# Tuning a nanobody against a helical patch on FabG

A glutamate on a surface helix sits at the center of this site, ringed by the nanobody's side chains. It belongs to the target, bacterial 3-oxoacyl-[acyl-carrier-protein] reductase (FabG), an enzyme of fatty acid synthesis.

Target sequence: MTTANKTALVTGASRGIGRAIAERLARDGFTVVVNYAGNKASADETVLAIKNNGGNAVAIQADVSSESDVTRLFAEAKAIHNQLDVVVHSAGIMPMVKITPAGLAEFDKIISTNLRGAFMVLANAAESLQEGGRIIALSTSVIAKSFPAYGPYIASKAGVEGLVHVLANELRGRNITVNAVAPGPTGTDLFPER

Starting nanobody: QVQLVESGGGLVQAGGSLRLSCAASGFTVSNYYMAWYRQAPGKEREWVAAIEQNKGTTKYADSVKGRFTISRDNAKNTVYLQMNSLKPEDTAVYYCYVLSLEQYWGQGTQVTVSA

Structure prediction before any mutation:
């Protein structure tokens, strides 16, 4: 209700948990930037679903592994209402990769997207957010499971948790919160009802 | 209704300069994020430069920093892209862009940089 002119950015919001979070933020009154990398049609479906429920959203293409894309994404997200209030970093990949020398190229892709991308999103969020803003990065409960072929994925998400803890301390005094959250069956666990 | 009309494209030798104009109607340019994008044949459209609403803070892609300057003239409701030290890889169709709850694009103007 009192969230008029507030903006939320959800990375990786065209499908899955990112979409569910985008839809919940829109129901809470945020104008939602639905970020997607390659699937415009899915992102447009998310935007349409939000608008059909009386919300506001815009789809903005950006690859979080690209520094220039992330810079542009944040500039455009902030431009919607001349402020940015919530960032949810949901974008990521999870290819199955065993720890062998042959897996190095796929390891690099996972690190580039999941860890380097998270660093760039977190850094830009810290620079762009209003006082009272929130930064949420999605983690995974799989970190503790040590499943075969999850090595690079687990490493990337453990790294994201490390970045989140440090950034939360670096932003102390600016009234901005930073959390890593392993979501439940739906993304709505991230925004409990009051 | 929002309209964006680009002009100023053309053929220029490497090392030369061009100034693109984007005449806007249906909105006030200083109230919105405005940008230039470009698209070379067979490539995806890429962001080049932007000017933010109100204060007019500018941002640039790494490939054009120091060579291109985005600006606006509020009295003419026009956004410019000054392109200096042009290179063959700057050859593309250049599009003006405005962002609100909707995304609007101009028709584009061709820039061709010969070796």
């Amino acid at each position: 209700m009192t969230t008029a002119n507030k903006t939320a950015l959800v990375t990786g919001a065209s499908r899955g948990i990112g979409r569910a979070i985008a839809e919940r933020l829109a129901r809470d009154g945020f104008t939602v930037v639905v970020n997607y990398a390659g699937n415009k049609a899915s992102a447009d479906e998310t935007v349409l679903a939000i608008k059909n429920n009386g919300g506001n959203a815009v789809a903005i293409q950006a690859d979080v592994s690209s520094e220039s894309d992330v810079t542009r994404l944040f500039a455009e997200a902030k431009a919607i209402h001349n402020q940015l209030d919530v960032v949810v970093h949901s974008a990521g990949i999870m290819p199955m990769v065993k720890i062998t020398p042959a897996g190095l190229a796929e390891f690099d892709k996972i690190i580039s997207t999941n860890l380097r991308g998270a660093f760039m999103v977190l850094a830009n969020a810290a620079e762009s957010l209003q006082e009272g803003g929130r930064i949420i990065a999605l983690s995974t409960s799989v970190i503790a499971k040590s499943f075969p072929a999850y090595g690079p994925y687990i490493a990337s998400k453990a790294g994201v948790e490390g970045l989140v803890h440090v950034l939360a301390n670096e932003l102390r005094g600016r009234n901005i919160t930073v959390n890593a959250v392993a979501p439940g069956p739906t993304g709505t666990d991230l925004f409990p009802e009051r | 209704q929002v309209q964006l009309v680009e002009s100023g494209g053309g053929l220029v030798q490497a090392g030369g300069s061009l100034r693109l104009s984007c005449a806007a109607s249906g909105f006030t340019v200083s109230n919105y994020y405005m940008a230039w994008y470009r698209q070379a044949p067979g490539k995806e459209r890429e962001w080049v430069a932007a000017i933010e609403q109100n204060k007019g803070t500018t941002k640039y892609a790494d490939s054009v920093k120091g060579r291109f300057t985005i600006s606006r003239d509020n009295a003419k409701n026009t956004v410019y892209l000054q392109m200096n030290s042009l290179k063959p890889e700057d050859t593309a169709v250049y599009y003006c862009y405005v962002l609100s709850l909707e995304q609007y694009w101009g028709q584009g103007t061709q820039v061709t940089v010969s070796a």

All structures and outcomes here are computed, not measured in a lab. Numbering is sequential along each chain and follows no antibody scheme.

That glutamate is E76, and it shares its helix with target T71, R72, A75, A79 and I80. A neighboring strand carries target V58 and A59. Each round makes one binder mutation in the best design so far.

## Round 1: Y97K

Y97, in CDR3, rests against target E76. Y97K is predicted to be unfavorable for binding, so tyrosine stays. The lysine forms a salt bridge with E76, while the one between binder E102 and target K51 disappears. The new charge pair probably fails to repay that loss and the missing ring.

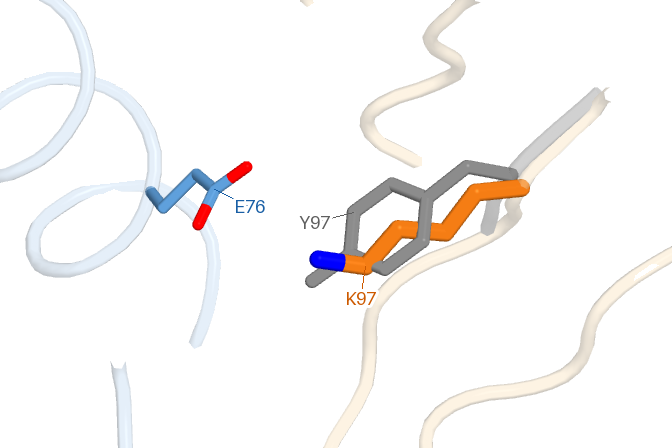
Y97K beside target E76, with the old side chain gray, the new one orange and the target blue. In every panel, a dashed line is a polar contact in that particular model; a bond that most other predictions lack is treated as absent in the text.

## Round 2: S100V

S100, in CDR3, only grazes target I80. With S100V, the nanobody is expected to bind more loosely, and the mutation is dropped. Valine finds no lasting contact. Binder Y97 gains a hydrogen bond to target E76 and binder Q103 leaves target V58, which may reflect a shift in the loop.

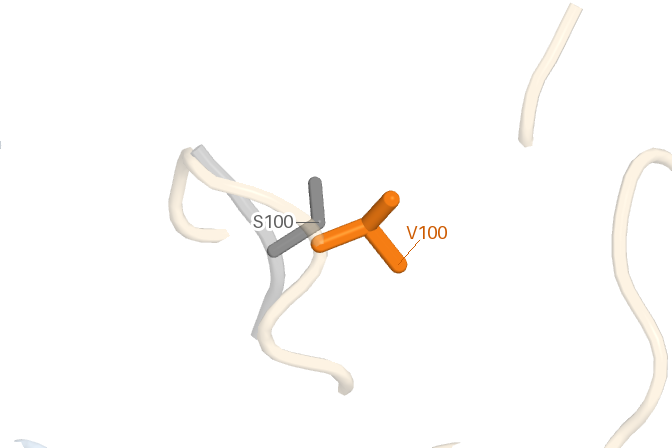
S100V, with no target residue near enough to draw.

## Round 3: Y33F

Y33, in CDR1, lies across target A75, E76 and A79. What Y33F does to predicted binding is strengthen it, and it is carried forward.

Phenylalanine keeps the A75 and E76 contacts. Binder W47 now reaches target S68, binder E52 meets A75, and binder Y97 hydrogen-bonds to E76. Binder Y37 and Q53 lose their hydrogen bonds to E76 and the A79 backbone, respectively. Removing the hydroxyl seems to let the whole face settle differently on the helix.

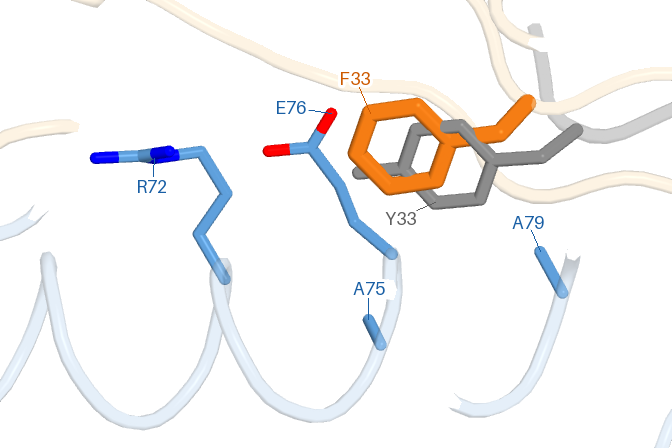
Y33F with target R72, A75, E76 and A79.

## Round 4: L99Y

L99, in CDR3, leans on target E76. As far as modelled binding goes, L99Y is strongly detrimental, so it is discarded. No reliable bound arrangement emerges. A tyrosine ring may simply be too bulky here.

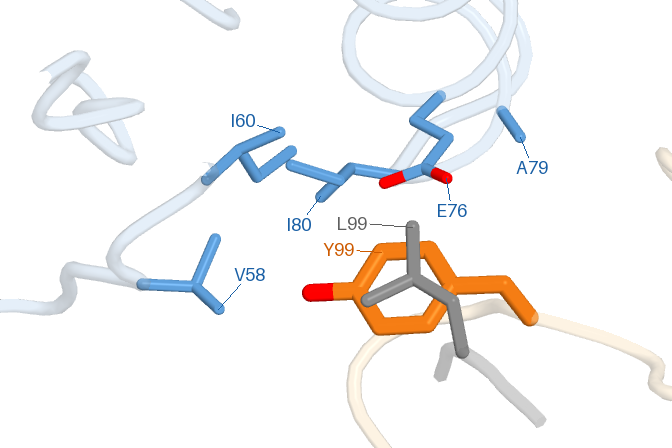
L99Y with target V58, I60, E76, A79 and I80.

## Round 5: Q53Y

Q53, in CDR2, touches target A79 near the end of the helix. Q53Y is predicted to be very unfavorable for binding, and glutamine stays. The variant cannot be placed with confidence, so there are no contacts to explain the drop.

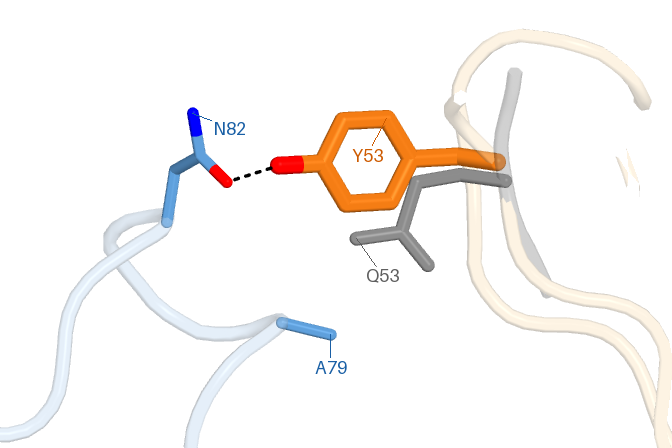
Q53Y near target A79 and N82.

## Round 6: L99S

L99 still presents a hydrocarbon side chain to target E76. With L99S, the nanobody is expected to bind more tightly, making Y33F/L99S the best design so far. Serine stays against E76 and adds a hydrogen bond to it. A small hydroxyl donor likely suits a carboxylate better than leucine, which can displace water without replacing its hydrogen bonds.

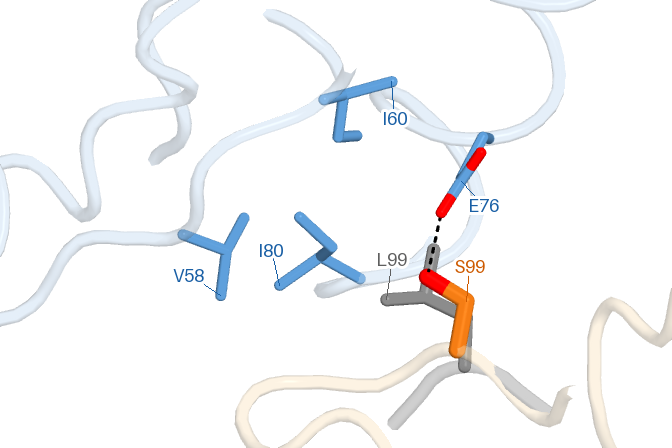
L99S with target V58, I60, E76 and I80.

## Round 7: L101F

L101, in CDR3, brushes target T31, N56, V58 and I80. What L101F does to computed binding is weaken it, so leucine is retained. The ring does settle against target N56 and H81. Both are polar, so covering them may bring little hydrophobic reward, though the contacts alone don't explain the loss.

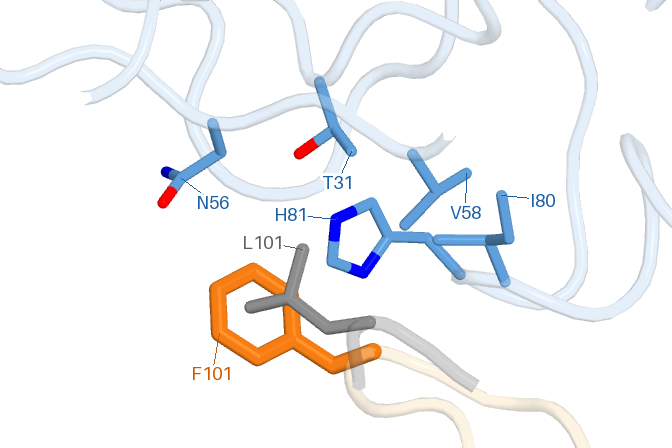
L101F among target T31, N56, V58, I80 and H81.

## Round 8: S99T

S99 sits against target E76 and hydrogen-bonds to it. As far as predicted binding goes, S99T is detrimental, and serine stays. Threonine touches E76 without the hydrogen bond, while binder F33 picks up target R72. The extra methyl probably turns the hydroxyl away from the carboxylate.

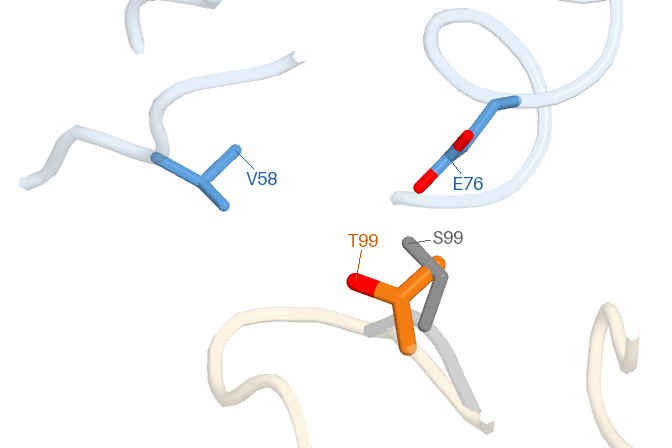
S99T beside target V58 and E76.

## Round 9: F33V

F33 covers target A75 and E76. F33V is computed to be highly unfavorable for binding and is set aside. The prediction yields no trustworthy complex. Valine is plausibly too short to span the surface that the ring covers.

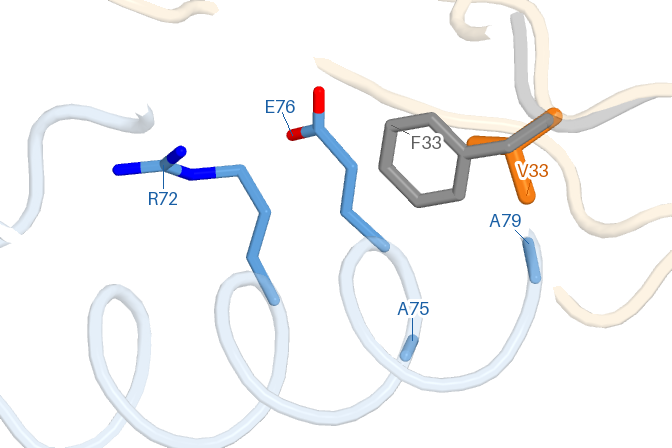
F33V laid onto the earlier design's pose, with target R72, A75, E76 and A79.

## Round 10: K59T

K59, in CDR2, stretches along target T71, R72 and A75. With K59T, the nanobody is predicted to bind more tightly, so Y33F/K59T/L99S becomes the best design so far. Threonine touches only T71. The gain despite reduced contact suggests that removing a positive charge beside R72 helps, and a shorter side chain also has less freedom to lose on binding.

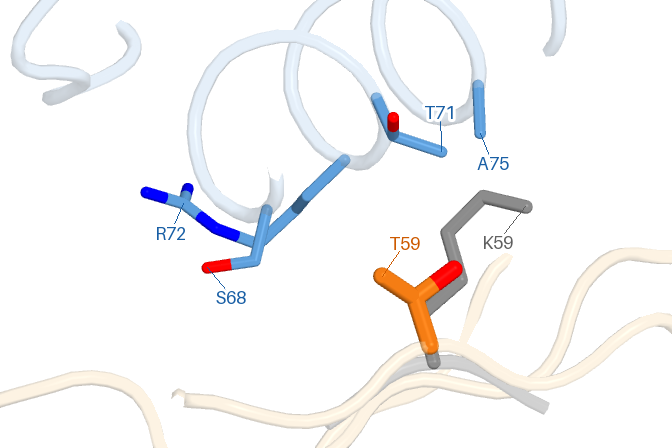
K59T with target S68, T71, R72 and A75.

## Round 11: S100V

In this background, S100 skims target V58 and I80. What S100V does to modelled binding is weaken it sharply, so serine remains. Valine again has no stable partner on the target. The cost may lie within CDR3, where a β-branched residue could restrict the backbone.

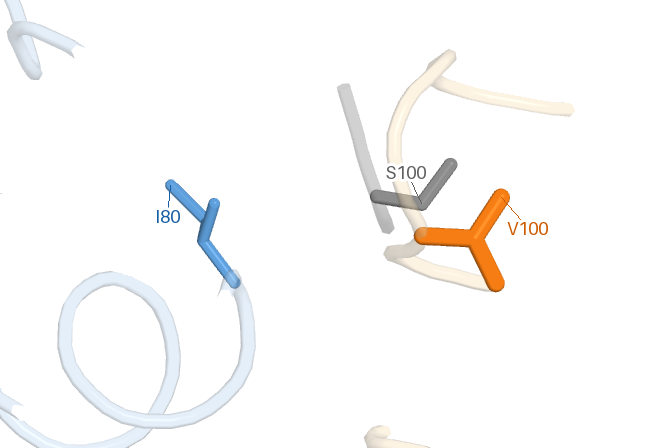
S100V near target I80.

## Round 12: Q103L

Q103, in CDR3, hydrogen-bonds to the backbone of target A59. As far as expected binding goes, Q103L is severely detrimental and is not kept. Leucine makes only glancing contact with A59. Its side chain cannot hydrogen-bond, so the loop probably loses its anchor on the strand.

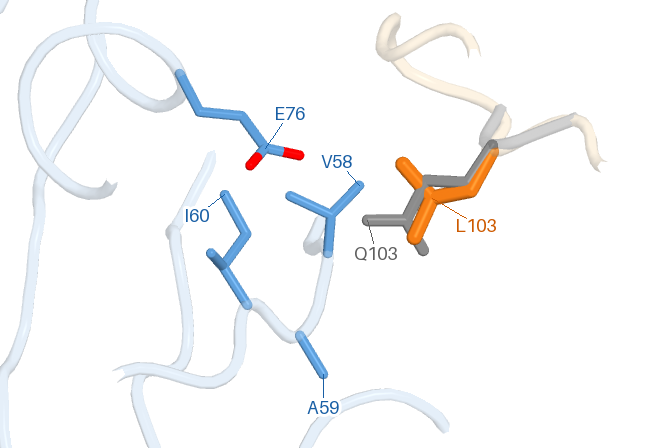
Q103L with target V58, A59, I60 and E76.

## Round 13: F33Y

F33 now lies over target R72, A75 and E76. F33Y, a return to the starting residue, is predicted to be very unfavorable for binding, and phenylalanine stays. The binder's placement becomes uncertain. Since tyrosine had a defined position at the start, the mutations accepted since may have left the interface less tolerant of its hydroxyl.

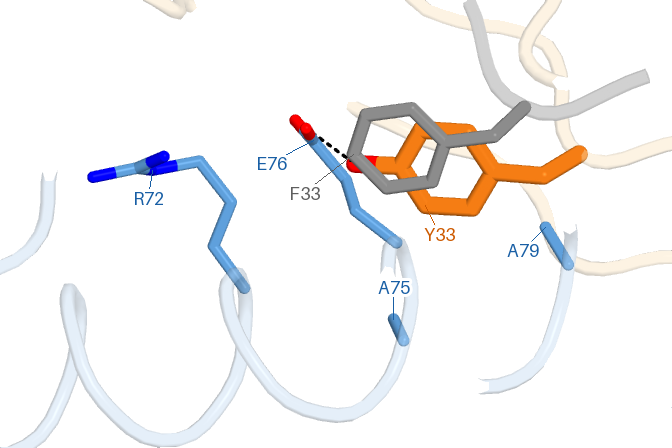
F33Y with target R72, A75, E76 and A79.

## Round 14: F33L

F33 starts from the same contacts with target R72, A75 and E76. With F33L, the nanobody is expected to bind far more loosely, and the mutation is dropped.

Leucine reaches A75 and E76 but misses R72. Binder Y97 loses its packing against E76, although binder Y37 regains its hydrogen bond there and binder Q103 touches target V58. Hydrophobicity alone apparently cannot replace a flat ring.

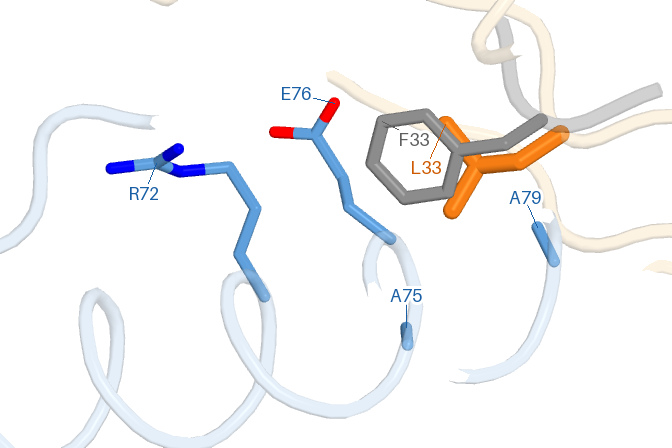
F33L facing target R72, A75, E76 and A79.

## Round 15: F33V

The F33 ring spans target R72, A75 and E76, and valine is now tried with K59T present. What F33V does to predicted binding is weaken it greatly, so the ring stays. Again no dependable complex forms, consistent with valine lacking reach in either background.

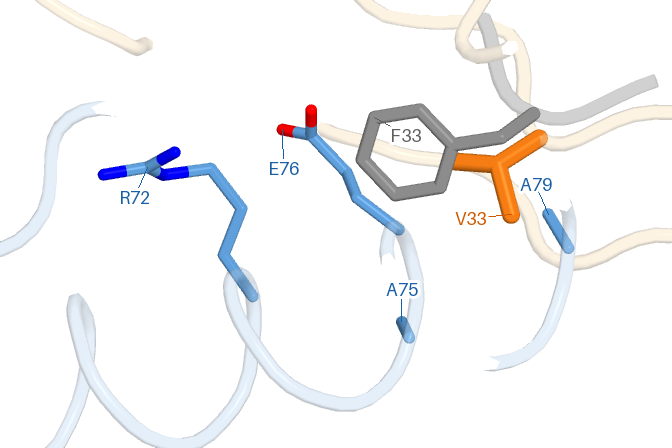
F33V with target R72, A75, E76 and A79.

## Round 16: F33I

F33, still against target R72, A75 and E76, is exchanged for isoleucine. As far as computed binding goes, F33I is strongly detrimental and is discarded. There is no convincing bound structure to inspect, but isoleucine presumably shares the shortcoming of valine and leucine: it has no broad, flat face.

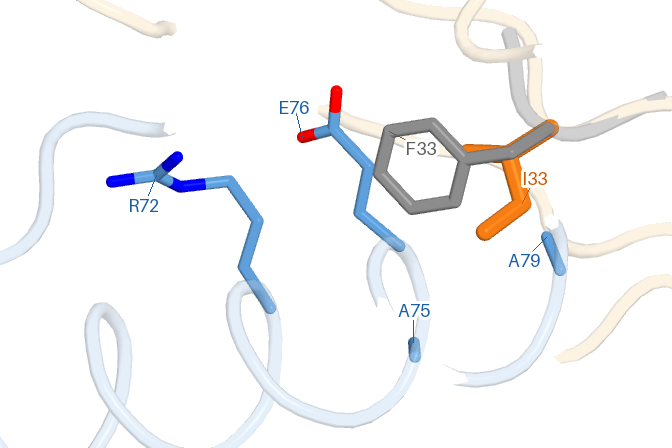
F33I laid onto the earlier design's pose, with target R72, A75, E76 and A79.

## The resulting design

The best design overall is Y33F/K59T/L99S. It is predicted to bind far better than the starting nanobody, with a confidently modelled interface.

Final sequence: QVQLVESGGGLVQAGGSLRLSCAASGFTVSNYFMAWYRQAPGKEREWVAAIEQNKGTTTYADSVKGRFTISRDNAKNTVYLQMNSLKPEDTAVYYCYVSSLEQYWGQGTQVTVSA

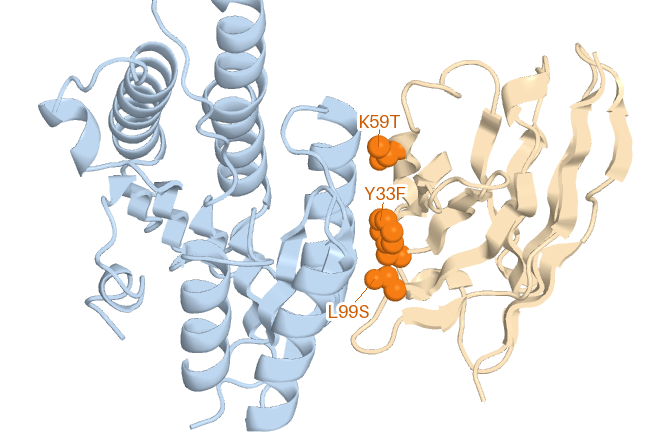
The final complex, with the target pale blue, the binder pale orange and the side chains that differ from the start as orange spheres.

## What this target wants from a binder

At the center, the predictions favor well-aimed hydroxyls around target E76, supplied by binder Y97 and S99. Beside them they favor phenylalanine at binder position 33, lying over target R72, A75 and E76. Both its ring and its lack of a hydroxyl appear to matter.

Around that core, they favor a short, neutral threonine at binder position 59 against target T71, and glutamine at 103 to hydrogen-bond to the target A59 backbone. Binder W47 contacts target S68 and R72, and binder E52 contacts target A75, though neither is varied here. At the end of the helix, binder Q53 touches target A79 and hydrogen-bonds to N82, while binder L101 rests on target I80.

On the binder, the predictions disfavor tyrosine or branched aliphatic residues at 33, added aromatic bulk at 53, 99 or 101, lysine at 59 or 97, β-branching at 99 or 100, and leucine at 103. A new salt bridge or extra contact does not by itself improve predicted binding, so weigh each gain against what the rest of the interface gives up.